Designing a nanobody against a phage protein from Gammaproteobacteria

Target phage protein: MTEFWVIDTKVKVSPESSYEQDGSEWYYGRSVVPARSVEEAIQLLSRSLKAKHVYIENILAVINYDHQNWNSVDDEQYKTTESYEKSKEKNDVVTAVLASGLYLEAE

Starting nanobody, numbered sequentially along the chain: QVQLQESGGGLVQAGGSLRLSCAASGSISSTFFMGWYRQAPGKQRELVAVILQEVTIYADSVKGRFTISRDNAKNTVYLQMDSLRPEDTAVYYCNAFDYDDVDDNYWGQGTQVTVSS

This is the structural model for those sequences.
Amino acid sequence: MTEFWVIDTKVKVSPESSYEQDGSEWYYGRSVVPARSVEEAIQLLSRSLKAKHVYIENILAVINYDHQNWNSVDDEQYKTTESYEKSKEKNDVVTAVLASGLYLEAE
Amino acid sequence: QVQLQESGGGLVQAGGSLRLSCAASGSISSTFFMGWYRQAPGKQRELVAVILQEVTIYADSVKGRFTISRDNAKNTVYLQMDSLRPEDTAVYYCNAFDYDDVDDNYWGQGTQVTVSS
Repeated sequence: MTEFWVIDTKVKVSPESSYEQDGSEWYYGRSVVPARSVEEAIQLLSRSLKAKHVYIENILAVINYDHQNWNSVDDEQYKTTESYEKSKEKNDVVTAVLASGLYLEAE
Repeated sequence: QVQLQESGGGLVQAGGSLRLSCAASGSISSTFFMGWYRQAPGKQRELVAVILQEVTIYADSVKGRFTISRDNAKNTVYLQMDSLRPEDTAVYYCNAFDYDDVDDNYWGQGTQVTVSS
């Protein structure tokens, strides 16, 4: 029973990573992960990010994907629906956004 | 290695409350989920609630009635169970799982919760 998990993270990005870097100490990302449980989802995410030289410092939010929870502003800024469609197509972790600052901290 | 000790189970009437505790001995890092699963007779073990750092996840069947919390100083996780129903009757298991190390998955022995109608 596979679900799609939307996971917001605070991460460090190693200099070896191909992700764009602006010299910030911390970056914030949103990923969509197909998994049977939240534990599996975060395990798969951590492995996927480590392979790209990105290391989780904090898990900030974890929720199930639901088309009706995502508005057009969320999609434009965070690319959540696009990431879900890619994740579903590939049956794999998709990390769409790594941003410096506090973009992903909602509160 | 981690050892988990549950407490707080028992018999309660429908509509009542219980608070479960799970004390962890040993090394618990920030990559560990801690939380509660339950298993009713003849059913598979199912997730009730987990906490990872400040993020909490609940099964739909318990949202709004159960609250998970953690005291990092005591290495203890709590499950406050309110508005209990007969279908909440189960053995409740504490779990600690390191998402960065699949071999670090620990379970308590379980505590019985029985909700009478």

Every structure and binding outcome here is a computed prediction, not a measurement.

Design 1. The binder variant Phe97→Trp has a predicted affinity similar to that of the starting nanobody, which remains the current lead. This CDR3 position rests against target Glu39, and the larger indole also reaches Gln43. Binder Tyr99 gains contact with target Ile56 and Ile59, but binder Phe33 leaves Val38 and Glu39, and binder Gln53 loses a hydrogen bond to the target's Ile59 backbone. Gains and losses may cancel.

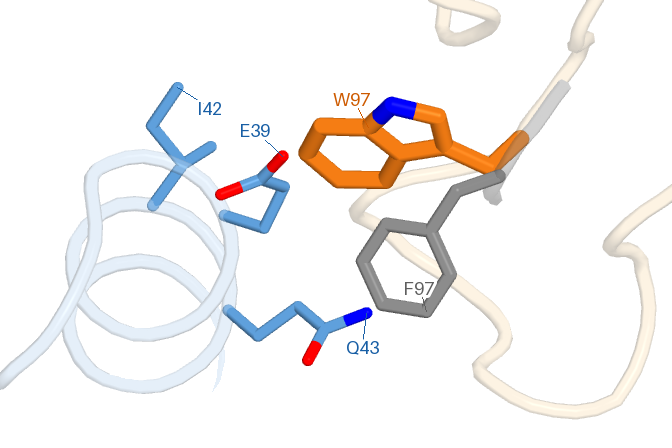
Phe97→Trp beside target Glu39, Ile42 and Gln43, with the old side chain gray, the new one orange and target residues blue. Throughout, dashed lines are the polar contacts of just the one model drawn; a bond that most other predictions lack is treated as absent in the text.

Design 2. If the binder takes on Phe33→Trp + Asp100→Tyr, its engagement with the target will likely be impaired. In the current lead, CDR1's Phe33 lies against target Val38, Glu39 and Ile42, while CDR3's Asp100 hydrogen-bonds to Ser46 and forms a salt bridge with Lys50. Tryptophan adds bulk and tyrosine removes the charge. The variant cannot be placed reliably, so its contacts are unknown.

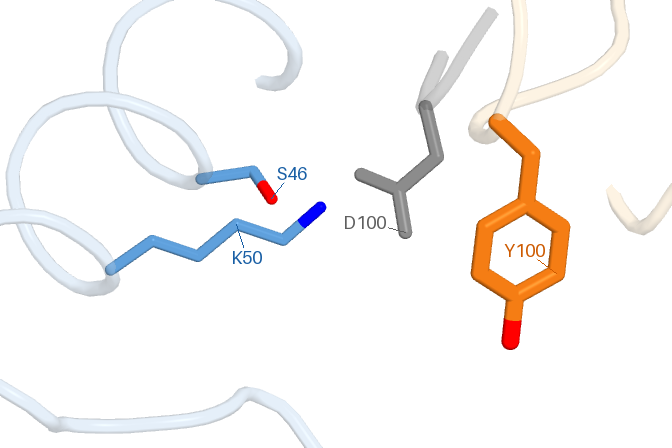
Asp100→Tyr near target Ser46 and Lys50, with the variant laid onto the earlier design's pose.

Design 3. The changes Phe33→Leu + Asp100→Tyr compromise predicted affinity, again with no dependable binding arrangement. A smaller residue at binder position 33 does not rescue the pair. The shared loss of aspartate, which complements the positive charge of target Lys50, is a suspect, although both replacements for Phe33 could also be harmful.

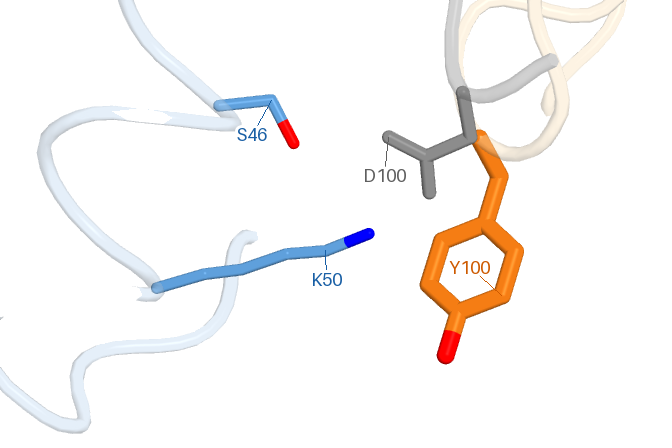
Asp100→Tyr beside target Ser46 and Lys50, with this variant overlaid on the earlier pose.

Design 4. If Ile57→Gly + Tyr99→Phe goes ahead, the current lead is expected to remain the better binder. Binder Ile57, in CDR2, covers target Val38 and Val62, a greasy patch that glycine has no side chain to fill. Binder Tyr99 lies against target Ile42 and Ser46, and phenylalanine keeps its ring but drops the hydroxyl. No trustworthy pose emerges, and the two effects cannot be separated.

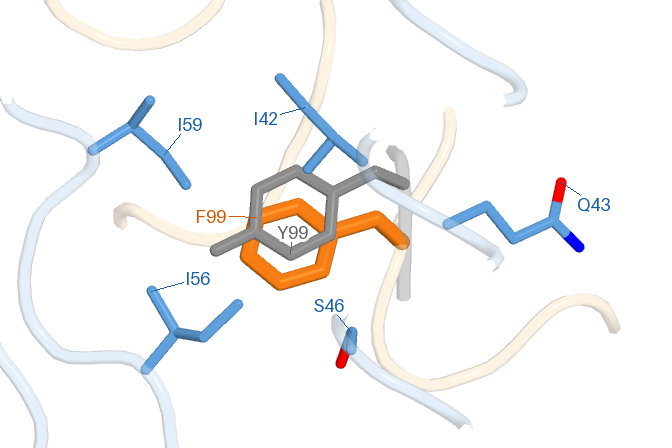
Tyr99→Phe among target Ile42, Gln43, Ser46, Ile56 and Ile59.

Design 5. In terms of binding, Ile57→Asn + Tyr99→Leu presumably makes the nanobody inferior to the current lead. Its placement is again uncertain. Asparagine offers a polar amide to the target's two valines, and leucine removes the aromatic ring beside target Ile42. Both this design and the previous one sacrifice hydrophobic surface at binder position 57, a plausible but unproven common cause.

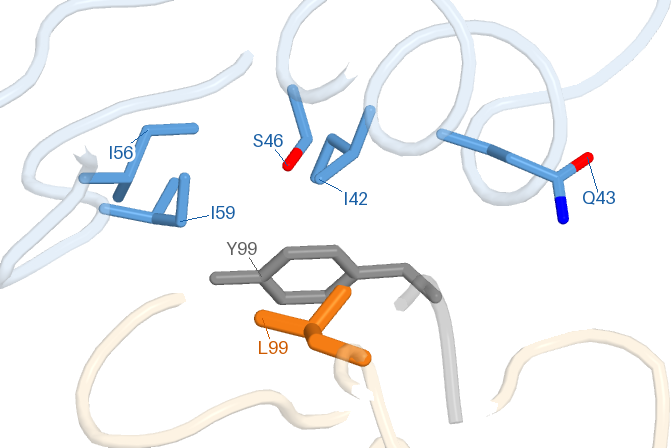
Tyr99→Leu among target Ile42, Gln43, Ser46, Ile56 and Ile59, with the variant laid onto the earlier pose.

Design 6. The Val55→Leu + Phe97→Trp variant is predicted to be far better able to bind, and it becomes the current lead. In CDR2, Val55 touches target Ile59, Leu60 and Val62, whereas the longer leucine settles against Ile59 and Ala61. Trp97 again spans target Glu39 and Gln43, with much the same surrounding adjustments as in design 1. In addition, binder Phe33 reaches target Ile59, and framework Tyr37 now leans on Glu39 as well as hydrogen-bonding to it. Because tryptophan alone makes little difference, leucine appears to matter, perhaps by fitting the target strand better, though it may need Trp97 to do so.

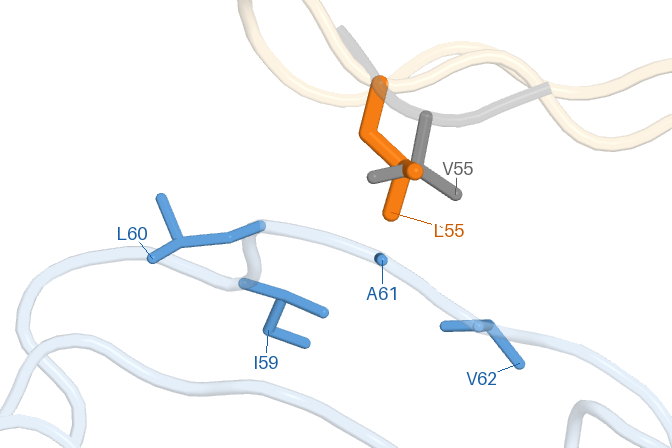
Val55→Leu against target Ile59, Leu60, Ala61 and Val62.

Design 7. For Gln53→Asn, computed affinity is higher than the current lead's, and the change is carried forward. This CDR2 residue keeps its hydrogen bond to target Asn58 with a side chain one carbon shorter. Over in CDR3, Asp98 gains a backbone hydrogen bond to target Gln43. The shorter amide may let the binder seat more comfortably while preserving its polar link.

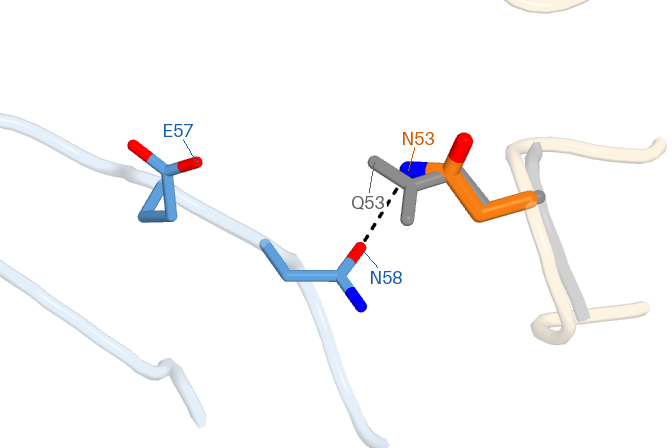
Gln53→Asn beside target Glu57 and Asn58.

Design 8. With Leu55→Ile + Trp97→Phe, engagement will likely be severely impaired. In the current lead, Leu55 meets target Ile59 and Ala61, and Trp97 now covers Glu39, Ile42 and Gln43. Isoleucine branches next to the backbone, as the original valine does, and phenylalanine offers a smaller ring. The variant has no reliable pose. Both residues remain hydrophobic, which suggests that shape matters at one or both sites.

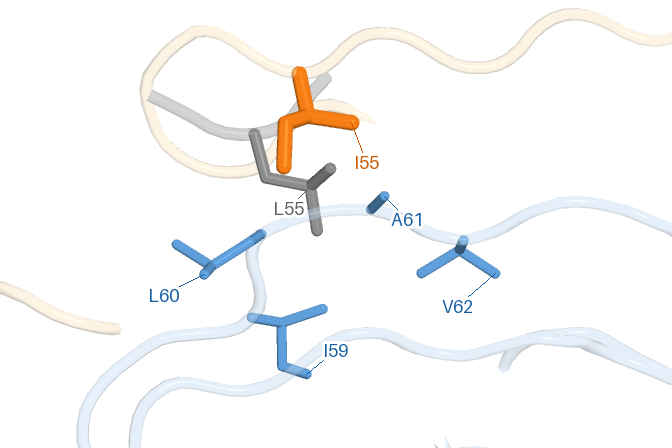
Leu55→Ile near target Ile59, Leu60, Ala61 and Val62.

Design 9. The Ile57→Pro change sharply compromises predicted affinity and leaves the binder's position unresolved. Here binder position 57 is tested alone. Proline may cover target Val38 and Val62 poorly, and it also restricts the backbone and removes an amide hydrogen. Lost packing would fit the glycine and asparagine designs too, but distortion of CDR2 could contribute.

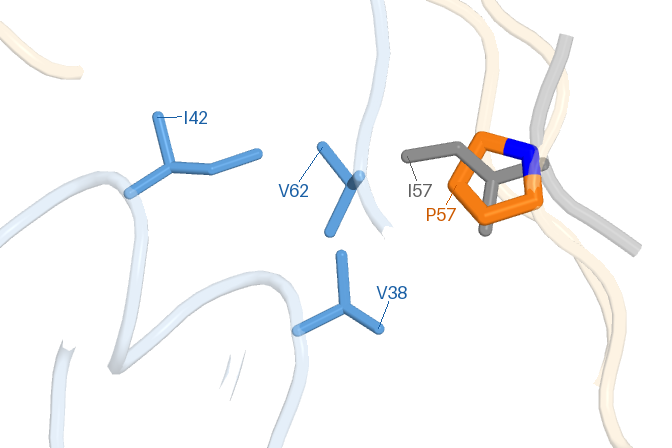
Ile57→Pro near target Val38, Ile42 and Val62.

Design 10. If Asp98→Thr + Val102→Thr goes ahead, the current lead should stay the better binder. Both CDR3 residues contact target Gln43 in the current lead. Position 98 loses its backbone hydrogen bond, and the more polar Thr102 only grazes a residue that valine rests against. Binder Tyr99 trades its packing on target Ser46 for a backbone hydrogen bond, and the unchanged Asp100 loses its links to Ser46 and Lys50. A change can evidently disturb its neighbors, perhaps by reshaping the loop.

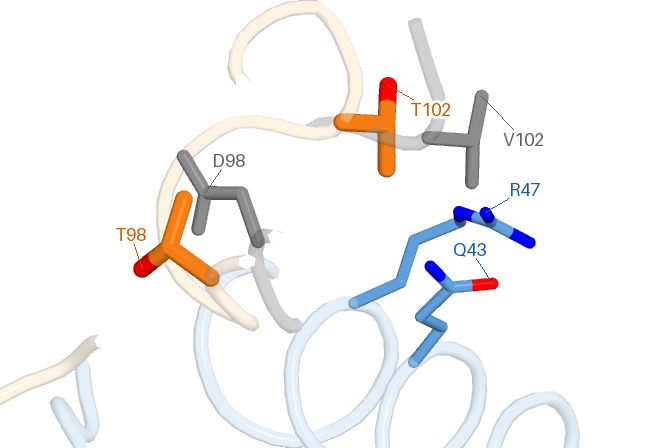
Val102→Thr + Asp98→Thr beside target Gln43 and Arg47.

Design 11. Asp100→Met presumably makes the binder far inferior to the current lead. Uncharged methionine forms no salt bridge with target Lys50 and merely brushes Ser46. Binder Asp98 also loses its bond to Gln43, and Tyr99 lifts off Ser46. This single change suggests that the short, acidic side chain both anchors CDR3 and helps position the residues before it.

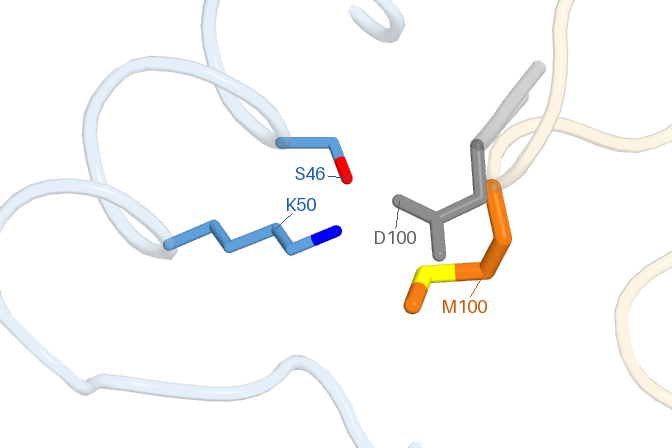
Asp100→Met near target Ser46 and Lys50.

Design 12. The Phe33→Trp + Asp98→Leu variant is thought to be much less able to bind, and no convincing complex is obtained. Binder Phe33 sits against target Ile42 and Ile59 in the current lead, where an indole may be too bulky. Leucine at 98 could in principle keep the backbone bond to target Gln43, but may favor a different loop shape. Either change could be responsible.

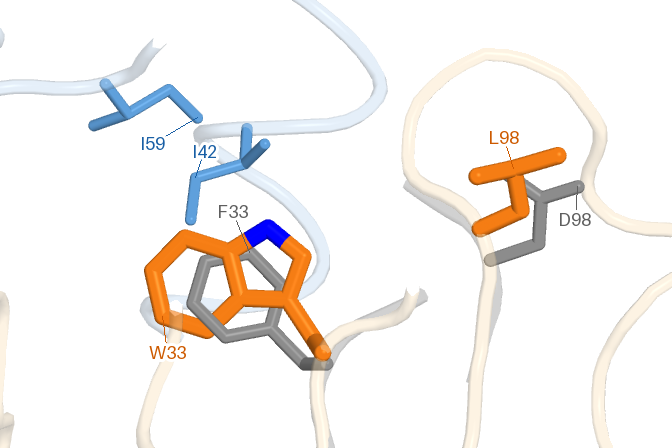
Phe33→Trp + Asp98→Leu, with target Ile42 and Ile59.

Design 13. For Asp98→Glu + Asp100→Thr, predicted affinity is far lower than the current lead's. Binder Glu98 retains the charge yet makes no lasting target contact. Thr100 only skims target Ser46 and Ile56, and the Lys50 salt bridge disappears. As in design 10, binder Tyr99 swaps packing for a backbone bond to Ser46. An acid two positions away apparently cannot stand in for Asp100.

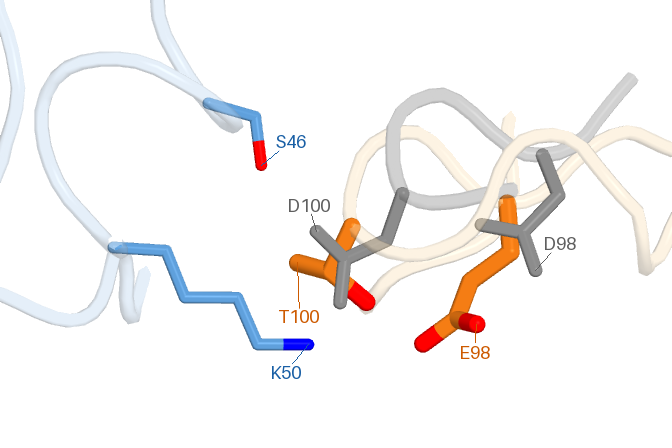
Asp100→Thr + Asp98→Glu, with target Ser46 and Lys50.

Design 14. If the binder takes on Leu55→Trp + Asp100→Tyr, engagement will likely be greatly impaired. The pose shifts. Binder Trp55 meets target Ile42, Ile59 and Val62, while Tyr100 abandons Ser46 and Lys50 for the target's Tyr55 and Glu57. Binder Phe33, Val50 and Ile57 move against target Glu39, Tyr37 stops packing there, and Phe33 and Leu52 leave Ile59. The new contacts seem not to compensate, although losing Asp100 could explain the decline without any fault in tryptophan.

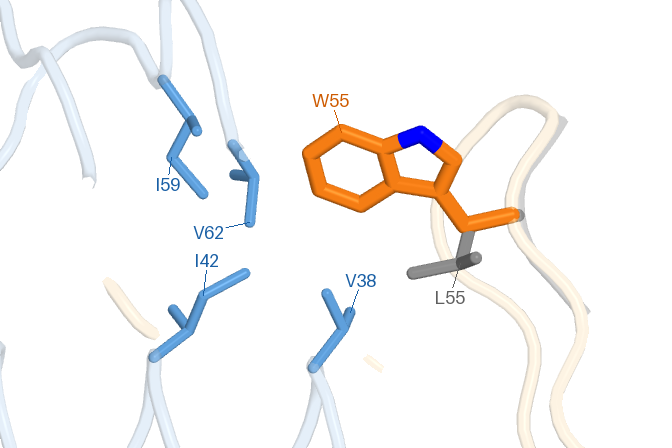
Leu55→Trp among target Val38, Ile42, Ile59 and Val62, with the old binder laid onto the new pose.

Design 15. The changes Thr31→Asn + Trp97→Phe heavily compromise predicted affinity. CDR1 position 31 has no consistent target contact with either residue. Phe97 keeps target Glu39 and Gln43 but misses Ile42, while binder Asp98 and Tyr99 lose their hold on Gln43 and Ser46, respectively. The larger ring may now support CDR3, despite making little difference in design 1, but an indirect effect of Asn31 cannot be excluded.

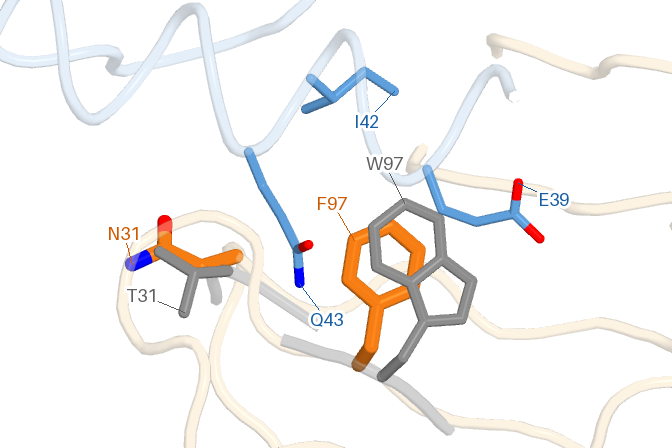
Trp97→Phe + Thr31→Asn, with target Glu39, Ile42 and Gln43.

Design 16. If Met34→Leu + Asp104→Ala goes ahead, the current lead is expected to be outperformed, so both changes are kept. Neither binder position, in CDR1 and CDR3 respectively, touches the target steadily before or after. Contacts therefore do not explain the gain. Altered internal packing or one less negative charge facing an acidic target are possibilities.

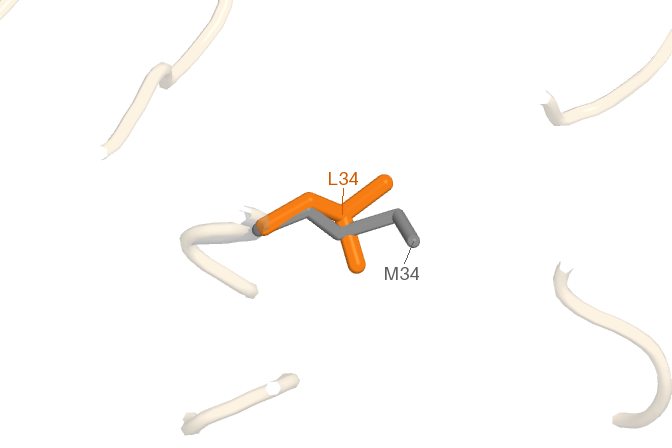
Met34→Leu, with no target residue close enough to be drawn.

Design 16 is the best overall, with far stronger predicted binding than the start and a confidently modelled interface. It carries Met34→Leu + Gln53→Asn + Val55→Leu + Phe97→Trp + Asp104→Ala.

Final nanobody: QVQLQESGGGLVQAGGSLRLSCAASGSISSTFFLGWYRQAPGKQRELVAVILNELTIYADSVKGRFTISRDNAKNTVYLQMDSLRPEDTAVYYCNAWDYDDVDANYWGQGTQVTVSS

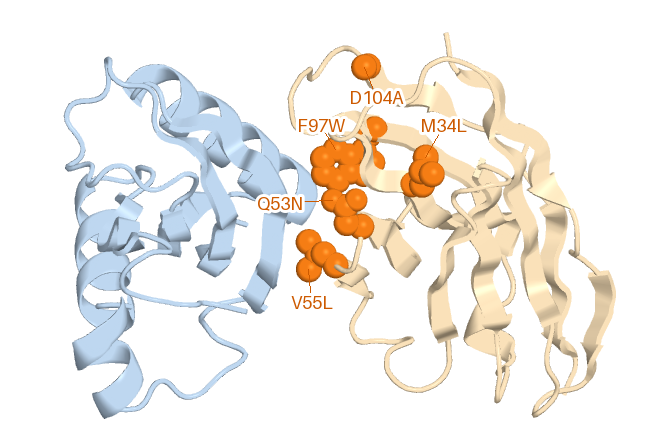
The whole final complex, with the target pale blue, the binder pale orange and side chains that differ from the start as orange spheres.

For this target, the predictions favor well-fitted hydrophobic side chains across a helix and its adjoining strands. Binder Phe33 covers target Ile42 and Ile59, Leu52 meets Ile59, Leu55 meets Ile59 and Ala61, and Ile57 covers Val38 and Val62. Large aromatics serve in CDR3, with Trp97 over target Glu39, Ile42 and Gln43, and Tyr99 over Ile42, Ser46, Ile56 and Ile59. Binder Val102 adds contact with Gln43.

The predictions also favor specific polar partners: binder Asp100 for target Ser46 and Lys50, the short amide of Asn53 for Asn58, Tyr37 for Glu39, and the Asp98 backbone for Gln43. They argue most directly against methionine at binder position 100 and proline at 57, and no design that gives up Asp100 or Ile57 fares well. Replacing Phe33, Asp98 or Tyr99, or altering Leu55 or Trp97 once both are present, also looks unfavorable, though that evidence comes only from paired changes.